The target was uL6, a protein of the large ribosomal subunit from Neisseria meningitidis serogroup C. The site was a patch of beta strands, along with a neighboring loop.

Target sequence: MSRVAKNPVTVPAGVEVKFGTEALVIKGKNGELSFPLHSDVAIEFNDGKLAFVANNSSKQANAMSGTARALVSNMVKGVSEGFEKRLQLIGVGYRAQAQGKILNLSLGFSHPIVYEMPEGVSVQTPSQTEIVLTGSDKQVVGQVAAEIRAFRAPEPYKGKGVRYVGEVVVMKEAKKK

Starting design, a 71-residue minibinder: GRENEIFARELIVETISKLLNGELEEKNIFKFIGEETDKNKPELSDEVKTAILWAVFDFVMAFLEWYKENQ

Here is the predicted structure of the unmutated complex.
Amino acid sequence: MSRVAKNPVTVPAGVEVKFGTEALVIKGKNGELSFPLHSDVAIEFNDGKLAFVANNSSKQANAMSGTARALVSNMVKGVSEGFEKRLQLIGVGYRAQAQGKILNLSLGFSHPIVYEMPEGVSVQTPSQTEIVLTGSDKQVVGQVAAEIRAFRAPEPYKGKGVRYVGEVVVMKEAKKK
Amino acid sequence: GRENEIFARELIVETISKLLNGELEEKNIFKFIGEETDKNKPELSDEVKTAILWAVFDFVMAFLEWYKENQ
């Protein structure tokens, strides 16, 4: 028995769980997510809790059961509470503006930067320099945030760029100006 | 100066015209304005082009908000 089988995921009120032929479907107030079933992992739902059991003693099955538990735990949280990532623009003249599911950016280049949100992710710009991403899928929200940050990652001299709110950017002193 | 203001006003009119006649989708407004500015004003600095882009975009979006409320 793996340690992961001893740590089930609690499914809160308002979240529905349905076992399909190829996927576990998790539905809550913030949306519906689907987790593909894997032959090495059995998923059991009892008394409002999802248990994840490796179907054999292989390293692959044990690793997959732990991975499944972690991903489904995030899905349950996402459809019930949601996930959020905040980004901040640092630099003179840098600006972001949400336009429905589109994020428009200028990051020191003259060419427009346009990012379309994938399904299940919402964007807001509370100010010209702040971006808030929300969604039910932690991986998708995180990936969207990383892709937006990658348009101009913070540079080490003045910290100019797109950063996660709360990100510590290691700064170097300017030597020759 | 005056040349950039004239260009911006002409781009506003063009952008709104294309939106109203269906040639331009709302999701493409920012990209369209930026690309037209780069294409027609390649001599301008990145700072000036960016200022034009946002001035035109802000006007067009305010117009669309008004238009949708006053159909």
């Amino acid at each position: 028995m793996s340690r992961v089988a001893k740590n089930p995921v609690t499914v809160p009120a308002g979240v529905e769980v349905k076992f399909g032929t190829e996927a576990l479907v998790i539905k809550g107030k913030n949306g519906e997510l689907s987790f593909p079933l894997h032959s090495d992992v059995a998923i059991e739902f009892n008394d409002g809790k999802l248990a994840f059991v490796a179907n054999n003693s292989s390293k692959q099955a044990n690793a997959m059961s732990g991975t499944a538990r972690a991903l489904v735990s995030n899905m349950v949280k996402g459809v019930s509470e949601g996930f959020e990532k905040r980004l901040q623009l640092i630099g003179v003249g840098y600006r972001a503006q949400a336009q429905g599911k589109i994020l428009n950016l200028s990051l020191g280049f003259s060419h427009p930067i346009v990012y379309e949100m994938p399904e299940g992710v919402s964007v807001q710009t509370p100010s010209q320099t702040e971006i808030v991403l929300t969604g039910s899928d932690k991986q998708v929200v995180g990936q969207v945030a990383a892709e937006i940050r990658a348009f101009r990652a913070p540079e080490p001299y003045k910290g100019k760029g797109v950063r996660y709110v709360g990100e510590v950017v290691v700064m170097k002193e300017a030597k020759k100006k | 100066g005056r040349e950039n203001e004239i260009f911006a006003r002409e781009l506003i009119v063009e952008t709104i015209s294309k939106l109203l006649n269906g040639e331009l989708e709302e999701k493409n407004i920012f990209k369209f304005i930026g690309e037209e500015t780069d294409k027609n004003k390649p001599e301008l600095s990145d700072e000036v082009k960016t200022a034009i882009l946002w001035a035109v975009f802000d006007f067009v979006m305010a117009f669309l908000e008004w238009y949708k409320e006053n159909q």

The target's strands presented polar side chains (Arg95, Gln97, Gln99, Asn104, Ser106) and hydrophobic ones (Ile102, Leu105, Val114), while the loop supplied Ser110, His111 and Pro112. The binder lay against them with its second and third helices. All structures and effects on binding here came from computational prediction, not from measurement.

The first candidate was Asp38Ser/Trp54Ser. The binder's Asp38 hydrogen-bonded to the target's Ser110, while Trp54, on the third helix, rested against the target's Arg95, Gln97, Asn104 and Ser106 and hydrogen-bonded to that serine. With these changes, the binder was predicted to hold the target less firmly. No reliable pose emerged. Serine covers far less surface than tryptophan, though either change could have been responsible.

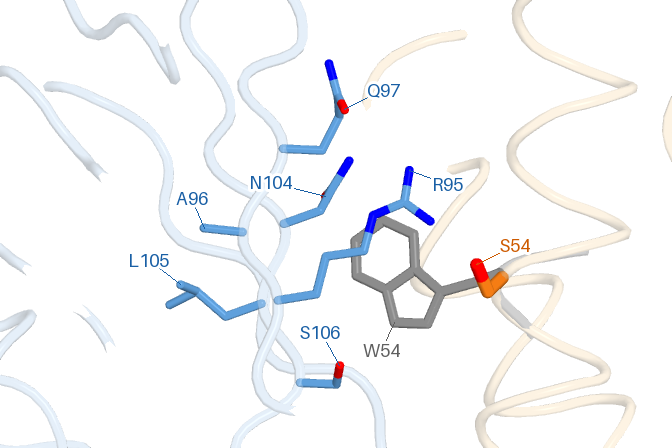
Trp54Ser laid onto the earlier pose near target Arg95, Gln97, Asn104 and Ser106, with the old side chain gray, the new one orange and target residues blue. Only one of the repeated predictions is pictured each time, with dashes for its possible hydrogen bonds; the discussion ignores those that don't recur across predictions.

Phe30Met changed a second-helix ring that lay against the target's Asn104, Leu105, Pro112 and Val114. Predicted affinity fell, and the binder's placement became uncertain. Methionine is also hydrophobic, but its flexible chain probably made a poor substitute for a flat, rigid ring.

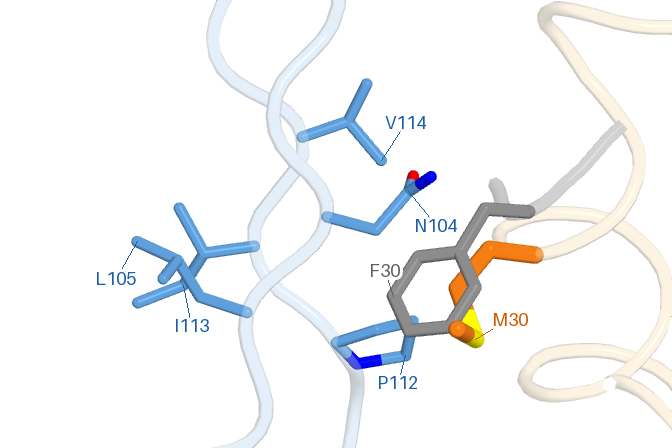
Phe30Met beside target Asn104, Leu105, Pro112 and Val114.

Next came Glu26Lys/Asp46Gln. On the second helix, Glu26 had a backbone hydrogen bond with the target's Gln99; on the third, Asp46 touched and hydrogen-bonded to the target's Ser110. The pair hurt modelled binding. There was no trustworthy pose to inspect, and the charge reversal at 26 could not be separated from the charge loss at 46.

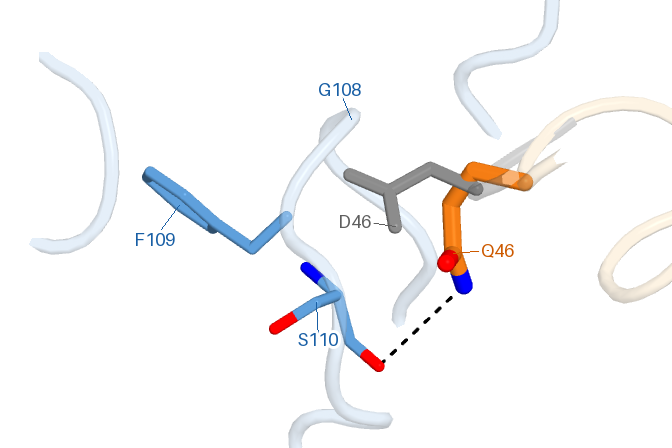
Asp46Gln near target Phe109 and Ser110.

Trp54Asp replaced only the tryptophan spanning the target's Arg95, Gln97, Asn104 and Ser106. Relative to the best design so far, still the starting one, it was predicted to disfavor complex formation. The binder found no clear position. Aspartate might in principle pair with Arg95, but the broad ring apparently mattered more.

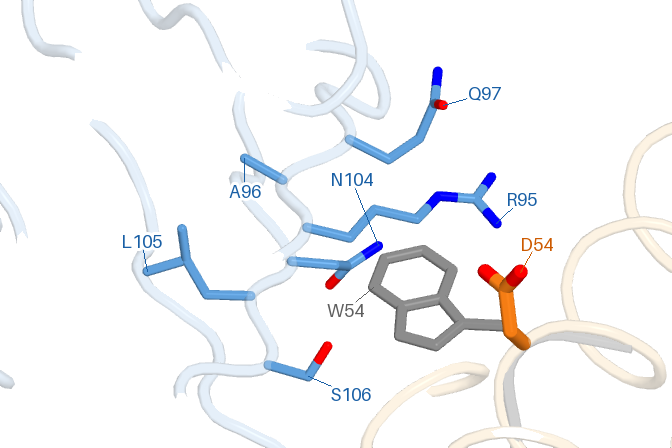
Trp54Asp laid onto the earlier pose, facing target Arg95, Gln97, Asn104 and Ser106.

Phe57Met altered a third-helix ring resting on the target's Gln97 and Gln99. The modelled binder held the target about as firmly as before. Methionine only grazed those glutamines and Asn104, suggesting that an aromatic ring was not essential on this polar surface. The change was not kept.

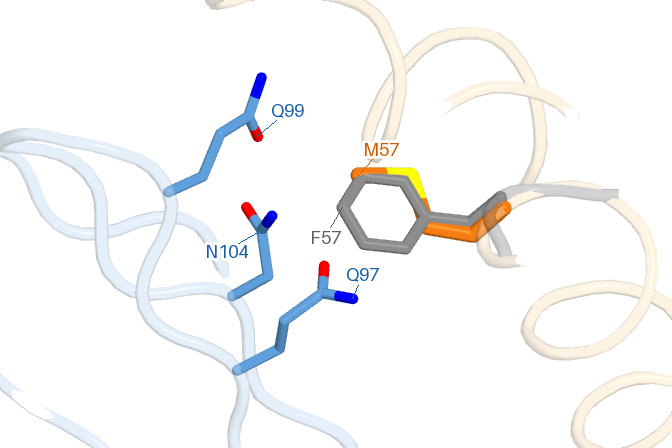
Phe57Met next to target Gln97, Gln99 and Asn104.

Ser17Gly/Gly34Phe involved two helices. Ser17, on the first, had no consistent contact with the target, and Gly34, on the second, just brushed the target's Pro112. Predicted affinity improved, and both changes were carried forward. Gly17 still made no lasting contact, but Phe34 settled against the target's His111 and Pro112. Meanwhile the binder's Phe30 lost touch with Leu105, and its Asp46 lost the hydrogen bond to Ser110. Aromatic rings pack well against proline and histidine, making Phe34 a plausible explanation, although neither change was tested alone.

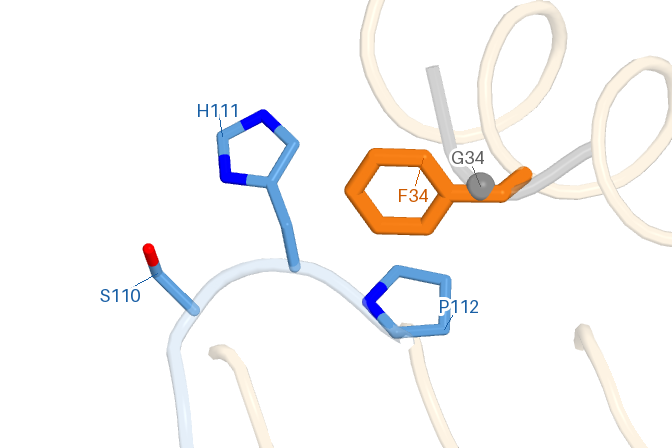
Gly34Phe beside target Ser110, His111 and Pro112.

Phe34Lys/Asp46Ser exchanged that new ring on the target's His111 and Pro112, along with the aspartate still touching Ser110. This hurt predicted binding badly, leaving no dependable pose. A charged, flexible lysine seemed ill suited to covering the loop, but this candidate alone could not assign the blame.

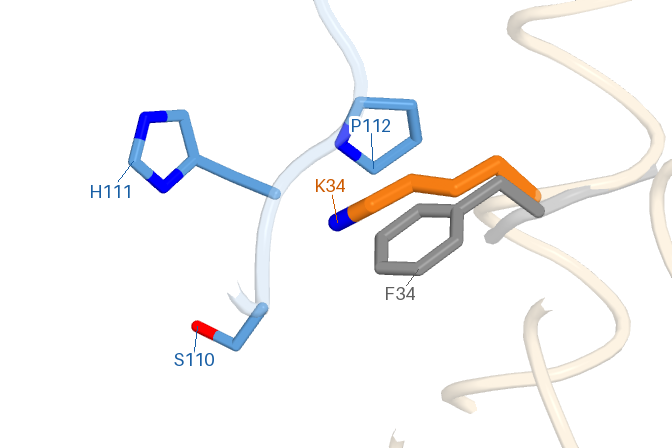
Phe34Lys near target Ser110, His111 and Pro112.

Glu26Leu/Phe57Ile changed two neighbors of the target's Gln99: Glu26, with its backbone hydrogen bond, and Phe57, which also leaned on Gln97. Compared with the best design so far, the pair was predicted to strongly disfavor the complex. The docking was unresolved. Branched hydrophobic side chains may have fitted awkwardly beside the glutamines, at either position or both.

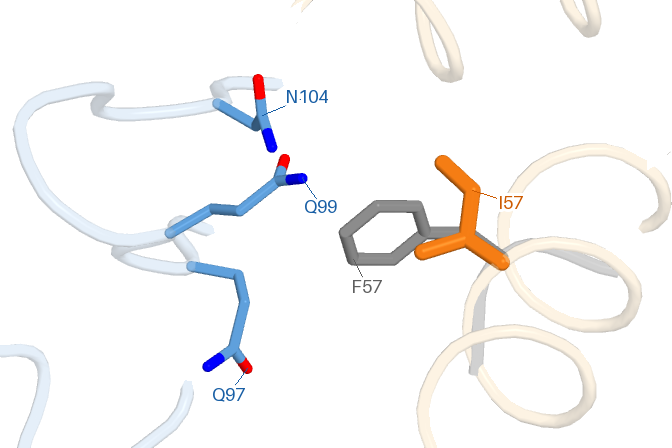
Phe57Ile laid onto the earlier pose by target Gln97, Gln99 and Asn104.

Glu26Ala trimmed the residue with the backbone hydrogen bond to the target's Gln99. The binder was expected to hold on about as firmly. That bond survived with alanine, suggesting that the glutamate side chain contributed little. The best design so far retained Glu26.

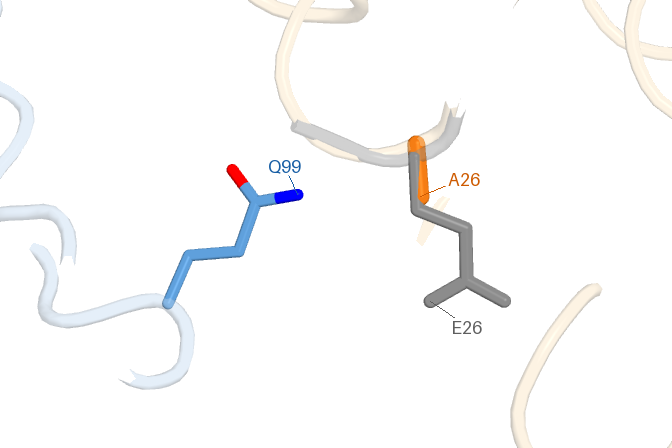
Glu26Ala beside target Gln99.

In Thr50Ala/Trp54Gln, both changes fell on the third helix. Thr50 only skimmed the target's Ser106, whereas Trp54 hydrogen-bonded to it and also covered Arg95, Gln97 and Asn104. Computed affinity dropped sharply, with no convincing pose. Glutamine can donate a hydrogen bond but lacks tryptophan's broad face. That fitted the earlier losses at 54, though Thr50Ala may have contributed.

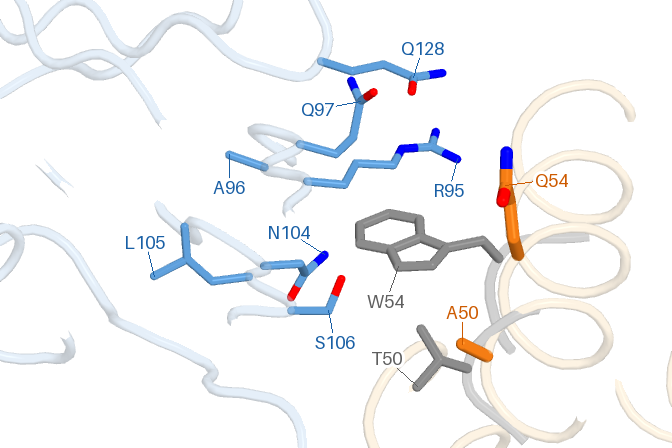
Thr50Ala/Trp54Gln laid onto the earlier pose near target Arg95, Gln97, Asn104 and Ser106.

Then Asp46Ser was tried by itself, shortening the residue that sat against the target's Ser110. It made little difference to predicted binding and was not adopted. Serine kept only a faint contact, so this spot seemed to matter little. That pointed to Phe34Lys as the likely cause of the large loss when the two were combined.

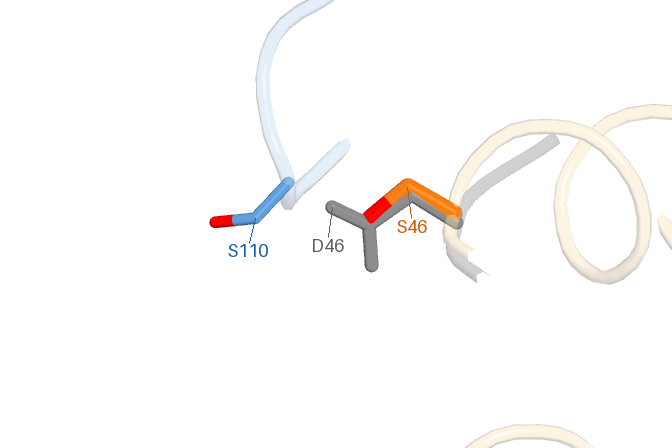
Asp46Ser next to target Ser110.

Phe30Val/Phe57Leu swapped out two rings, the first lying on the target's Asn104 and Pro112, the second on Gln97 and Gln99. Relative to the best design so far, the modelled complex was much less favorable. No pose could be trusted. Valine probably fell short of the surface Phe30 covered, in keeping with the methionine result there, but leucine's share was unknown.

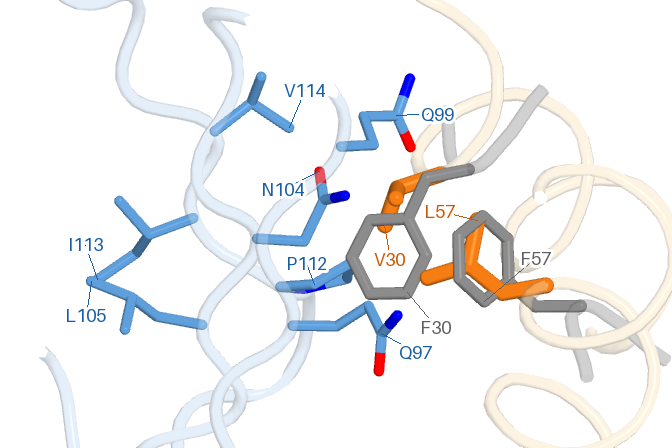
Phe30Val/Phe57Leu among target Gln97, Gln99, Asn104, Pro112 and Val114.

Leu53Glu replaced a third-helix leucine nestled against the target's Pro112. With it, the binder was predicted to hold the target far less firmly, and it had no well-defined placement. Proline's ring offers a carboxylate no partner, so putting a charge in this hydrophobic contact was probably costly.

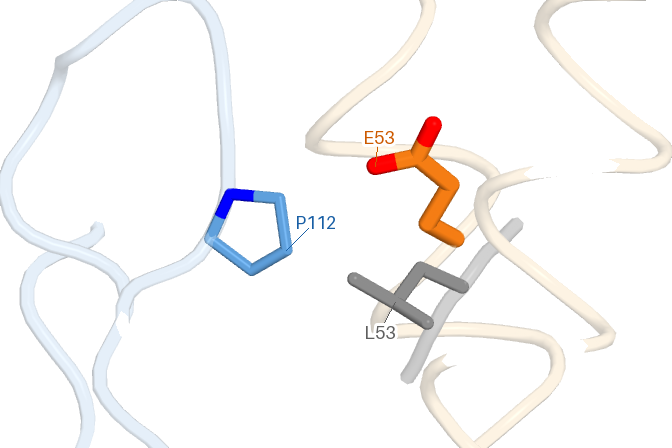
Leu53Glu beside target Pro112.

Trp54Tyr/Met61Asn changed the tryptophan over the target's Arg95, Gln97, Asn104 and Ser106, plus a methionine farther along the helix that touched Gln99. Predicted affinity was severely compromised, and the pose was unreliable. Tyrosine, though aromatic, may not have reproduced tryptophan's footprint and hydrogen bond. Losing the methionine contact could also have mattered.

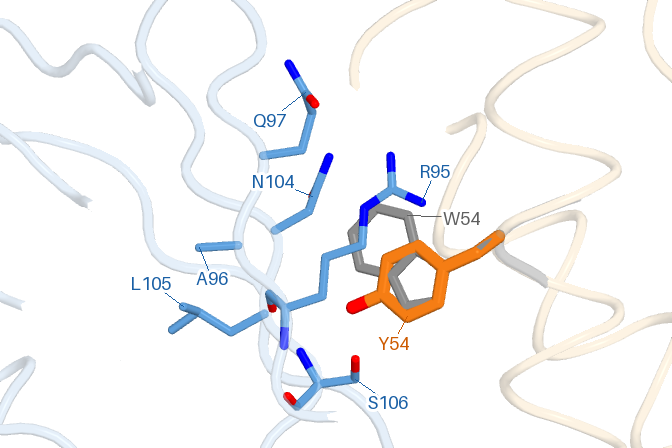
Trp54Tyr laid onto the earlier pose against target Arg95, Gln97, Asn104 and Ser106.

Glu26Ile/Phe57Met returned to Glu26, with its backbone link to the target's Gln99, and Phe57, resting on Gln97 and Gln99. Together the changes hurt computed binding and left the binder's position in doubt. Phe57Met alone had been neutral in the starting design, so suspicion fell on isoleucine or the combination. Beta-branched side chains are less comfortable in helices than alanine, which might have disturbed the backbone bond.

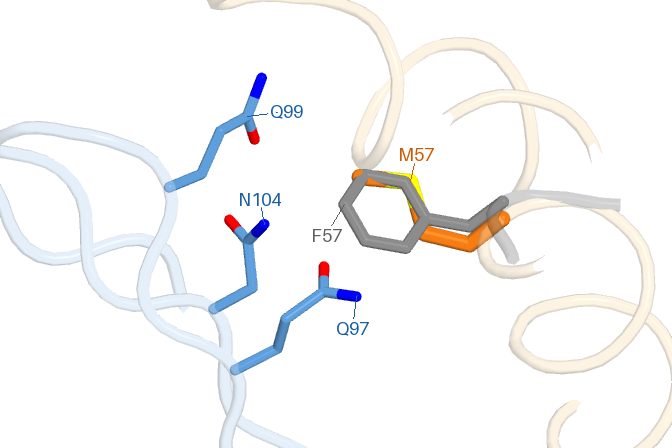
Phe57Met near target Gln97, Gln99 and Asn104.

Phe57Gln put an amide in place of the ring lying on the target's Gln97 and Gln99. Against the best design so far, it was predicted to favor complex formation, and it was carried forward. Gln57 hydrogen-bonded to both glutamines. The binder's Asp58 also gained a hydrogen bond to Gln97, and its Phe30 regained contact with Val114. An amide can both donate and accept hydrogen bonds, which likely suited this polar patch better than phenylalanine or methionine.

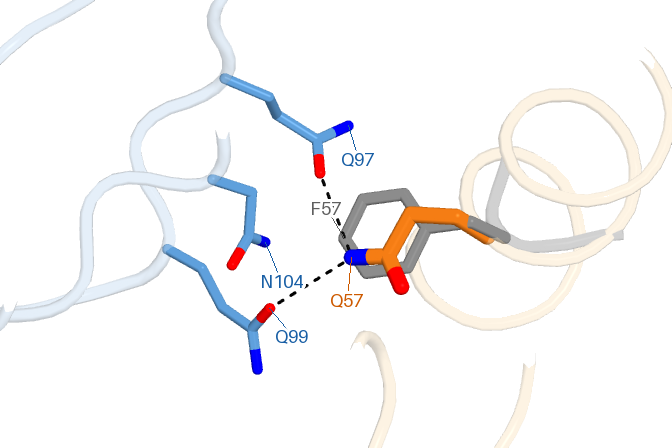
Phe57Gln facing target Gln97, Gln99 and Asn104.

Lys31Met changed a second-helix lysine that had no persistent contact with the target. The modelled binder held the target more firmly, and this change joined the best design so far. Met31 lay against the target's Pro112 and Val114. An uncharged side chain of similar length probably extended the hydrophobic patch formed by the binder's Phe30 and Phe34.

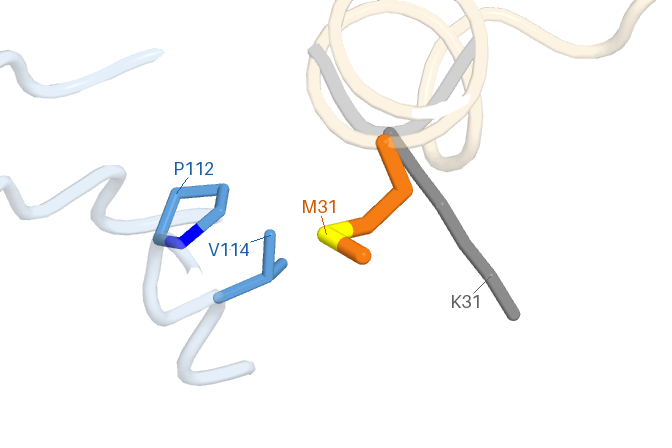
Lys31Met beside target Pro112 and Val114.

Phe30Tyr added a hydroxyl to the ring touching the target's Asn104, Pro112 and Val114. Predicted affinity fell steeply, and the change was dropped. Tyrosine kept those contacts, reached the target's Leu105, and hydrogen-bonded to its backbone and to Ser106, while the binder's Leu53 came away from Pro112. The contacts did not readily explain so large a loss. Making room for the hydroxyl may have upset the nearby packing.

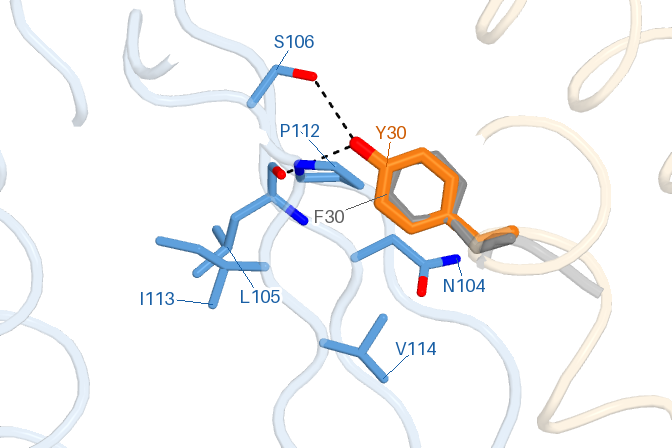
Phe30Tyr among target Asn104, Leu105, Ser106, Pro112 and Val114.

The best design overall was Ser17Gly/Lys31Met/Gly34Phe/Phe57Gln. It was predicted to bind far better than the starting design, with a confidently modelled interface.

Final design: GRENEIFARELIVETIGKLLNGELEEKNIFMFIFEETDKNKPELSDEVKTAILWAVQDFVMAFLEWYKENQ

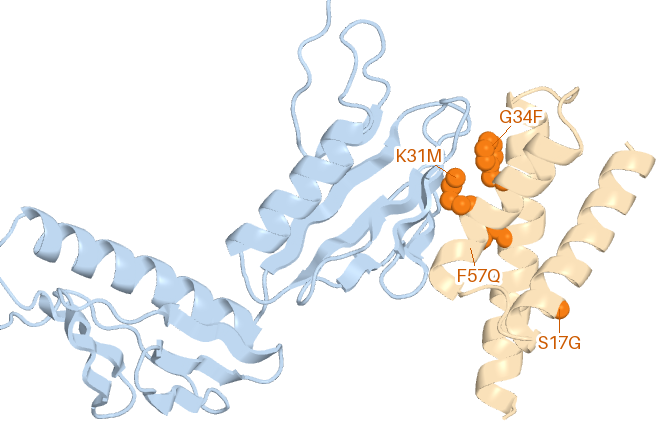
The final complex, with the target pale blue, the binder pale orange and side chains that differ from the start as orange spheres.

For this target, the predictions favored hydrophobic cover around Pro112, supplied by the binder's Phe30, Met31, Phe34 and Leu53, and extending to the target's His111 and Val114. Position 30 did best with phenylalanine, as even methionine and tyrosine fell short. Charged side chains at 31, 34 and 53 looked worth avoiding.

On the polar strands, the predictions favored tryptophan at binder position 54, covering the target's Arg95, Gln97, Asn104 and Ser106; every candidate that replaced it fared worse. Position 57 preferred glutamine, hydrogen-bonded to the target's Gln97 and Gln99. The binder's Asp58 formed a salt bridge with Arg95, its Lys27 touched Ile102 and its Met61 touched Gln99, though none was tested alone. Positions 26 and 46 tolerated alanine and serine respectively, but branched hydrophobic residues at 26 or 57 appeared only in paired changes that lost ground. Overall, the predictions favored hydrophobic side chains around the proline, a broad ring across the strands and hydrogen-bonding partners for the glutamines.